# Recognition of a bacterial phosphatase by a helical minibinder

Target sequence: MNFLEQLRDIDTFVFDVDGVFTNNQLLVTESGDLLRSMNARDGFAVKHALRAGYKVVIITGGNSRGVSIRLRNLGISELYTGISDKKTVLSGYLQQSNTDSASVLYMGDDLLDYHAMRLCGIPACPNDAAHEIIELAQYVSPYNGGEGCVRDVIEKVMRLHNRWLDDVQAADEQRLKQGLSS

Starting binder sequence: MSIKEEALEIANSPQSAKNGEEILRSAINANYEPSGGSIKTEASHEFLKEIKQLLSDLEFQELLIEHGFDEEYDEVKTLQDLKKLLKKVAKAI

Here is the predicted structure of the unmutated complex.
């Protein structure tokens, strides 16, 4: 199956957080908080994909309440935090949701993702992923973690499906009717 | 950089074929696990990324089909086969 055919089959995105939604920098406060910076363009892409009916799943070793609040506000309901065994969690989700692993694009950046990525139809990574992950990945985004690699893969899939430009105007009209803002 | 320029840059790269089998295997097979002859240098990893990014480009894949190179692409066995194919693609576009 060529890459175009594999992309056409994608209906589920699985993402790590650190090094994917964020860069590899943590701001460490004197109180021991670990602060992260996230990309607003990635946020739009996630909301757009969810609205179009794609599944977006987060599996992260981190356990930041702020990150969890942000991701849930984007509409993500499948958020798995504090995970040390990502392969087992992913397998459980796929079975429980009756999701074909061939329909999954998994973007991870480091060794904790390695075994989970191997289960998926398209293992993907940001440009600055660990070398072992770059070697494993079928798709290497030209964007670093935190710099738009999440939007890059979502947009790539949705453009191939002719869904990227769908409903943009209708979404704005419905939001205005409800008095909501993003 | 255009698809033509990216294809020629890879095809004309001075990177040694010393790890060429490992580079090709990693570039065209998802879930590649390096073993003996692993990709070891930063330059080799950068070259691998360039290849993966070209081969996953949607326009490039569509050009392969449009110009009738998709069957030859599926038959690539060596890094030199890939480089030869990329030169053909670049001339066609």
């Amino acid at each position: 199956m060529n890459f175009l055919e594999q992309l056409r089959d994608i209906d589920t995105f699985v993402f790590d957080v650190d090094g994917v939604f964020t860069n590899n920098q943590l701001l460490v406060t004197e109180s021991g908080d670990l602060l992260r910076s996230m990309n607003a363009r990635d946020g739009f892409a996630v909301k757009h994909a969810l609205r179009a009916g794609y599944k977006v799943v987060i599996i992260t070793g981190g356990n930041s309440r702020g990150v969890s609040i942000r991701l849930r506000n984007l509409g993500i309901s499948e958020l798995y935090t504090g995970i040390s065994d990502k392969k087992t969690v992913l397998s459980g989700y796929l079975q429980q949701s009756n999701t074909d692993s061939a329909s999954v694009l998994y973007m991870g950046d480091d060794l904790l993702d390695y075994h989970a990525m191997r289960l998926c139809g398209i293992p993907a990574c940001p440009n600055d992923a660990a070398h072992e992950i770059i070697e494993l990945a079928q798709y290497v985004s030209p964007y670093n973690g935190g710099e738009g690699c999440v939007r890059d893969v979502i947009e790539k899939v949705m453009r191939l499906h002719n869904r990227w430009l769908d409903d943009v105007q209708a979404a704005d009209e419905q939001r205005l009717k409800q008095g909501l803002s993003s | 950089m255009s698809i033509k320029e990216e294809a020629l840059e890879i095809a004309n790269s001075p990177q040694s074929a010393k790890n060429g089998e490992e580079i090709l295997r990693s570039a065209i097979n998802a879930n590649y696990e390096p073993s003996g002859g692993s990709i070891k240098t930063e330059a080799s990893h950068e070259f691998l990324k360039e290849i993966k990014q070209l081969l996953s480009d949607l326009e490039f894949q569509e050009l392969l089909i449009e110009h009738g190179f998709d069957e030859e692409y599926d038959e690539v066995k060596t890094l030199q086969d890939l480089k030869k194919l990329l030169k053909k693609v670049a001339k066609a576009i």

The target was 3-deoxy-D-manno-octulosonate 8-phosphate phosphatase from Saprospirales, and the binder had 93 residues. All structures and effects on binding were computed from predicted models of the interface, not measured.

The site ran from the target's helical residues H131, I134 and E135, along the loop around V140, to F3, L4 and K156. The binder laid its third helix across this surface, while the preceding loop approached target R118. Every replacement below was made in the binder, and the parent sequence means the best design at that point.

## 1. H45Y

H45, in helix 3, rested against target H131 and E135 and hydrogen-bonded to the latter. In short, H45Y gave better predicted binding, and it was carried forward. Tyrosine kept the same partners, while binder L58 gained target L160 and binder A30 lost its packing. The longer aromatic side chain may have fitted better, although the contacts alone did not explain the gain.

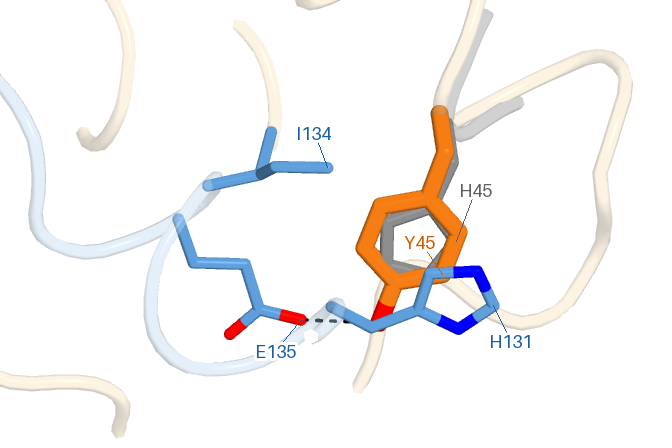
H45Y beside target H131, I134 and E135, with the old side chain gray, the new one orange and target residues blue. Only one of the repeated predictions is pictured each time, with dashes for its possible hydrogen bonds; the text goes by what most predictions agree on, which may be fewer bonds.

## 2. E6Q/S56T

E6, in helix 1, had no lasting target contact; S56, in helix 3, lay against target F3 and Y139 and bonded through its backbone to K156. With E6Q/S56T on the binder, predicted binding rose, and both replacements were kept. Binder Q6 stayed off the interface, T56 retained serine's contacts, and the backbone of binder Y32 gained a hydrogen bond to target R118. Threonine's extra methyl plausibly suited the aromatic patch, but neither replacement was tested alone.

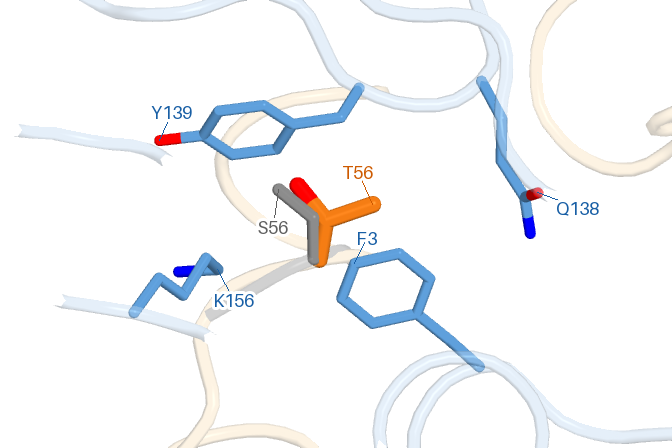
S56T with target F3, Q138, Y139 and K156.

## 3. I39V/T56G

Loop residue I39 touched target E135, and T56 covered target F3 and Y139. The mutant carrying I39V/T56G underperformed the parent sequence in predicted binding. Valine no longer held E135, and glycine kept only the backbone bond to target K156. Lost packing or glycine's tendency to loosen a helix could have been responsible.

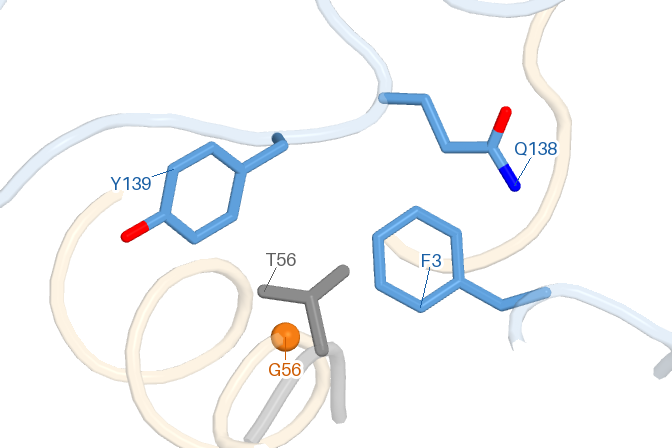
T56G with target F3, Q138 and Y139.

## 4. Y45H/L58Y

Y45 engaged target H131 and E135, while L58, in helix 4, met target F3 and K156. Relative to the parent sequence, Y45H/L58Y was predicted to disfavor complex formation. Y58 spread over target L4, L7, K156 and L160 and bonded to the K156 backbone, and H45 kept tyrosine's partners. Reversing the earlier gain at position 45 probably contributed, leaving the effect of Y58 uncertain.

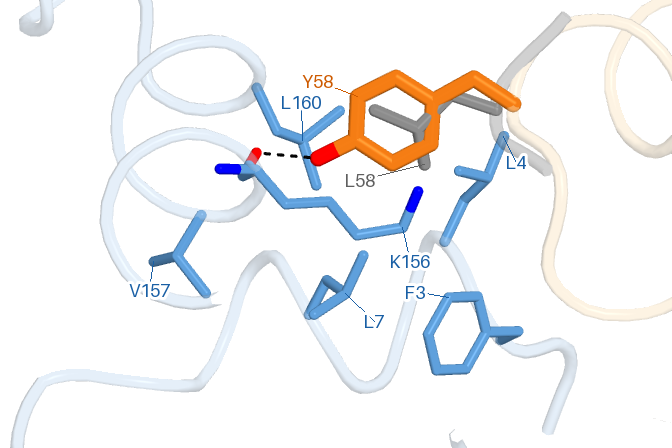
L58Y among target F3, L4, L7, K156 and L160.

## 5. A30M/L48M

A30, in the loop, only grazed target Q6, P123 and Q138; L48, in helix 3, leaned on target E135. The A30M/L48M change appeared to hurt modelled binding. M30 reached target G121 and M48 added target I134, but binder Y32 and I39 lost their hold on E135. The longer, flexible side chains may have displaced the loop.

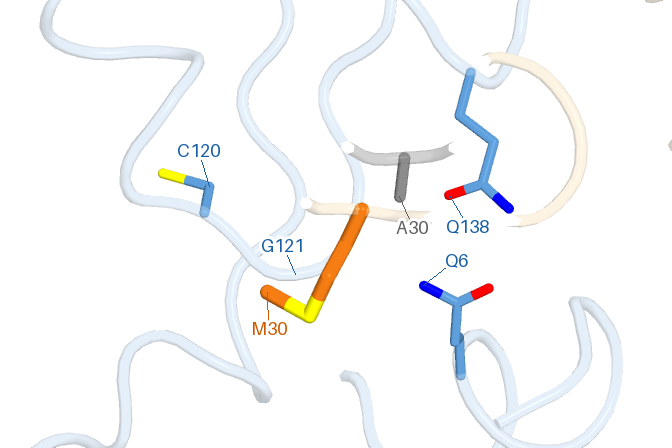
A30M with target Q6, C120, G121 and Q138.

## 6. E42F/I65F

E42, in helix 3, hydrogen-bonded to target H131, and I65, in helix 4, scarcely reached target L4. The computed verdict on E42F/I65F was likely worse binding. Neither phenylalanine found a steady partner, and backbone bonds to target R118 and K156 disappeared. Losing the carboxylate that paired with H131 was a plausible cause, though it was not isolated.

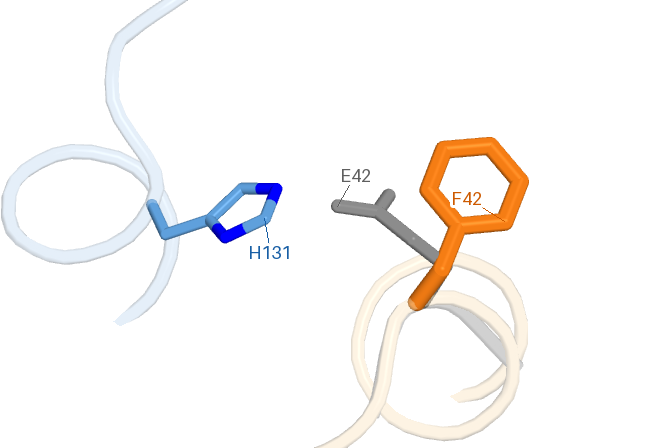
E42F near target H131.

## 7. L48V/K49A

L48 touched target E135; its neighbor K49 lay across target I134 and V140 and bonded to the N127 backbone. With L48V/K49A, predicted binding fell far below that of the parent sequence. No reliable bound arrangement emerged, so new contacts could not be assigned. Alanine lacks both lysine's long hydrocarbon stem and its amine, and valine is shorter and less suited to helices than leucine, so either might have undermined the center of the interface.

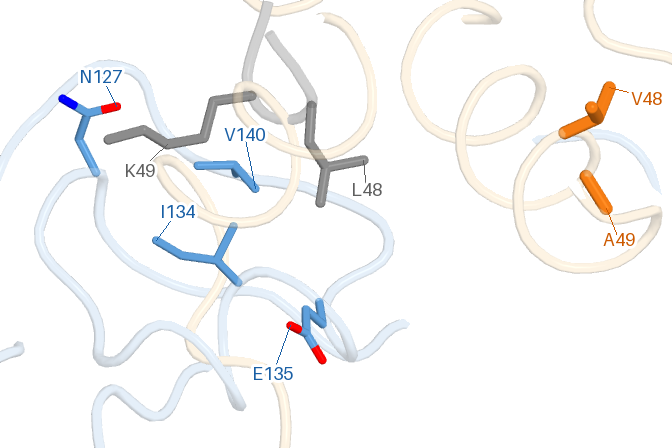
L48V/K49A laid onto the parent's pose, with target N127, I134, E135 and V140.

## 8. A30K

A30 made only glancing contact with target Q6, P123 and Q138. The binder carrying A30K roughly matched the parent sequence in predicted binding and was not retained. Lysine merely brushed target Q6, suggesting that this edge position could leave a charge in solvent at little cost.

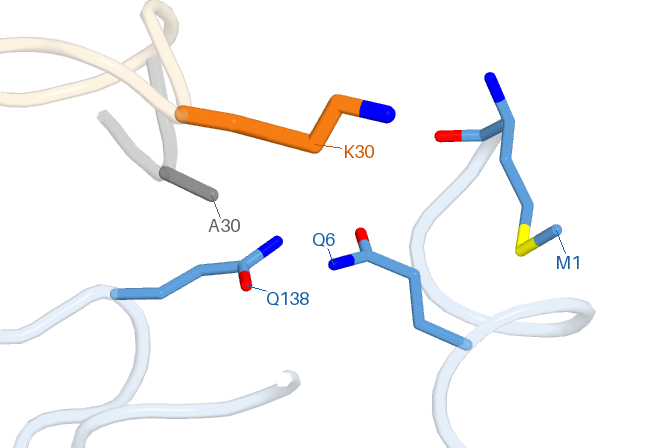
A30K near target M1, Q6 and Q138.

## 9. Q61L

Q61, in helix 4, sat against target L4. In the prediction, Q61L seemed to leave complex formation unaffected, and the parent sequence stood. Leucine kept that contact and, along with binder L64 and I65, picked up target M1. Chain ends are often mobile, which may be why covering this one brought no clear benefit.

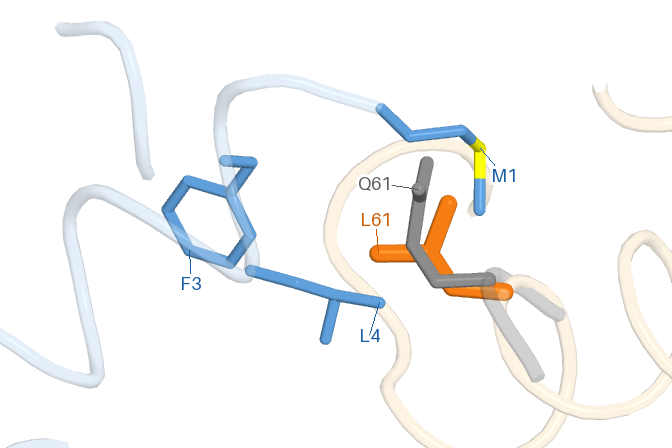
Q61L with target M1, F3 and L4.

## 10. Y32W/Q53V

Loop residue Y32 touched target E135 and bonded through its backbone to R118. Q53, in helix 3, lay on target V140 and hydrogen-bonded to its backbone and to N127. The Y32W/Q53V change was predicted to hurt binding severely. Tryptophan settled against target R118, P123 and L136, whereas valine hardly reached V140. Loss of glutamine's hydrogen bonds was a likely explanation, although tryptophan could have shared the blame.

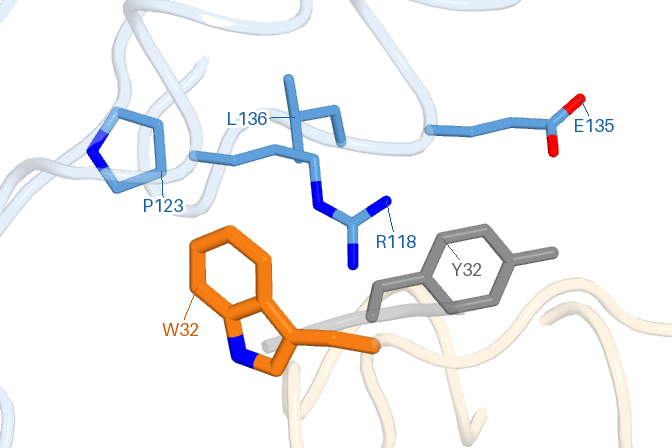
Y32W with target R118, P123, E135 and L136.

## 11. A30K/Y32K

A30 skimmed the target's surface, while Y32 engaged target R118 and E135. In brief, A30K/Y32K gave little or no predicted change, and it was not adopted. K30 had no steady partner; K32 kept the R118 bond, added one to the backbone of target C120 and touched P123. An aromatic ring therefore seemed dispensable at position 32.

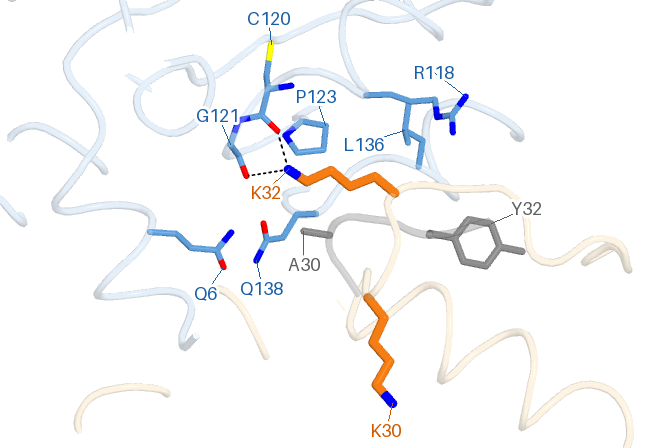
A30K/Y32K with target residues including R118, C120, P123 and Q138.

## 12. S26V/N31G

S26, in helix 2, hydrogen-bonded to the backbone of target E135, and loop residue N31 had no steady contact in this parent. S26V/N31G moved predicted binding up, and the mutant became the parent sequence. Valine packed against E135, while the G31 backbone bonded to target R118 and the L136 backbone. Binder S35 gained hydrogen bonds to E135, although binder Y32 lost its contacts and E33 its salt bridge to target R118. Glycine's flexibility may have let the loop reseat, but its share could not be separated from valine's.

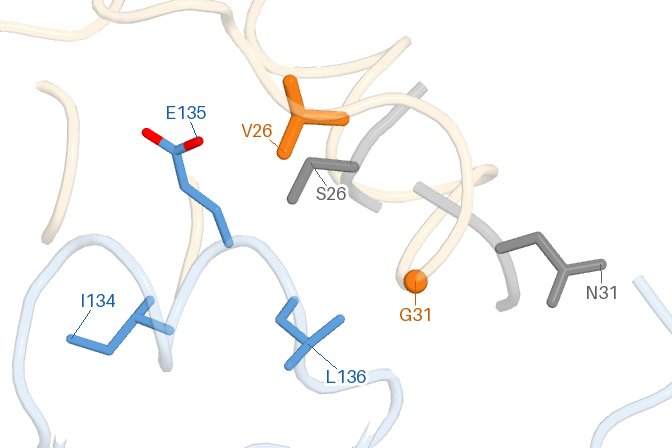
S26V/N31G with target I134, E135 and L136.

## 13. A30K/K49R

A30 now rested on target Q138, and K49 still spanned target I134 and V140 to bond with the N127 backbone. The mutant bearing A30K/K49R fell short of the parent sequence in computed binding. Arginine kept the packing but lost the hydrogen bond, K30 left Q138, and binder G31 lost its bond to target L136. The earlier neutrality of A30K pointed toward a poorer fit for arginine, though alanine may have mattered more in the reseated loop.

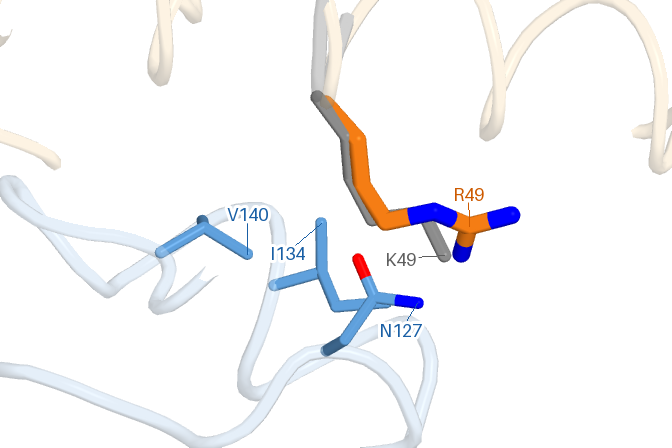
K49R with target N127, I134 and V140.

## 14. Y45M

Y45 lay against target H131 and E135 and hydrogen-bonded to E135. Compared with the parent sequence, Y45M was expected to disfavor complex formation. Methionine touched target H131 and I134 but lost E135, and binder A30, G31 and S35 also lost contacts. Since histidine and tyrosine both made the E135 bond, the position appeared to prefer a ring bearing a hydrogen-bond donor.

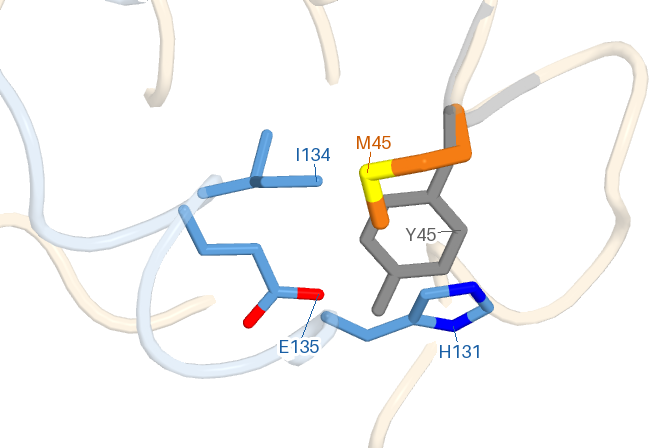
Y45M with target H131, I134 and E135.

## 15. V26H

V26 was seated against target E135. The V26H change seemed to weaken predicted binding. Histidine touched the same residue, so the contacts offered no explanation; a compact nonpolar side chain may simply have fitted better.

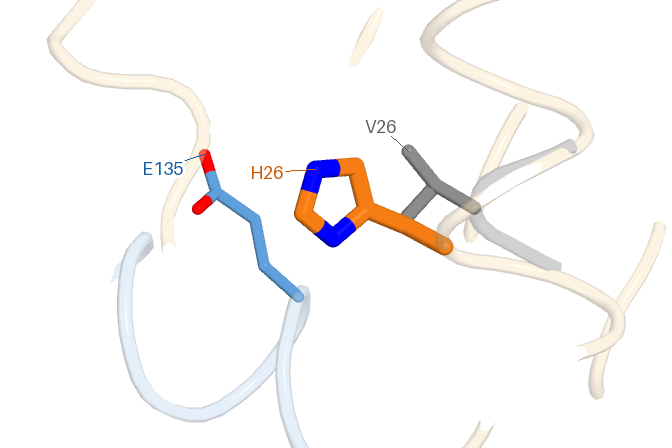
V26H beside target E135.

## What the target favored

The best design was mutant 12, which carried E6Q/S26V/N31G/H45Y/S56T. It was predicted to bind far better than the starting design, with a confidently modelled interface.

Final binder sequence: MSIKEQALEIANSPQSAKNGEEILRVAINAGYEPSGGSIKTEASYEFLKEIKQLLTDLEFQELLIEHGFDEEYDEVKTLQDLKKLLKKVAKAI

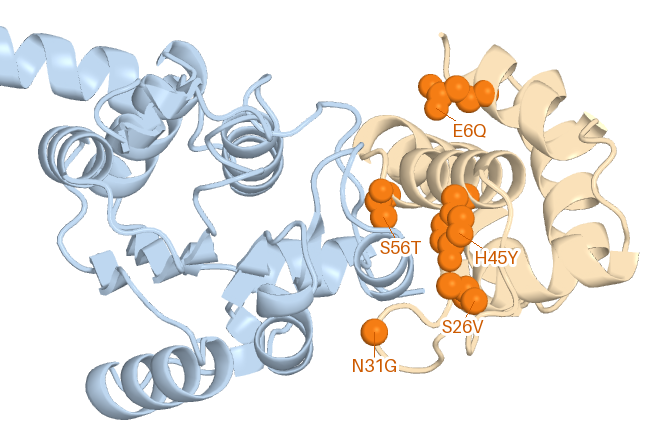
The final complex, with the target pale blue, the binder pale orange and side chains that differ from the start as orange spheres.

The predictions favored an interface carried by binder helix 3, whose long side chains combined packing with hydrogen bonding. K49, Q53 and the unvaried K52 lay over target V140 while their polar tips reached the target's backbone. Tyrosine was the best residue tried at 45, facing target H131 and E135. Evidence from paired replacements also supported a hydrogen-bond acceptor at 42, leucine at 48 and threonine at 56, the last against target F3 and Y139. Outside this helix, compact V26 together with flexible G31 was preferred.

The predictions argued against shortening the central side chains, removing their hydrogen-bonding groups or placing histidine at 26. Binder positions 30, 32 and 61 tolerated some variation, but extra contacts at these margins did not by themselves improve predicted binding.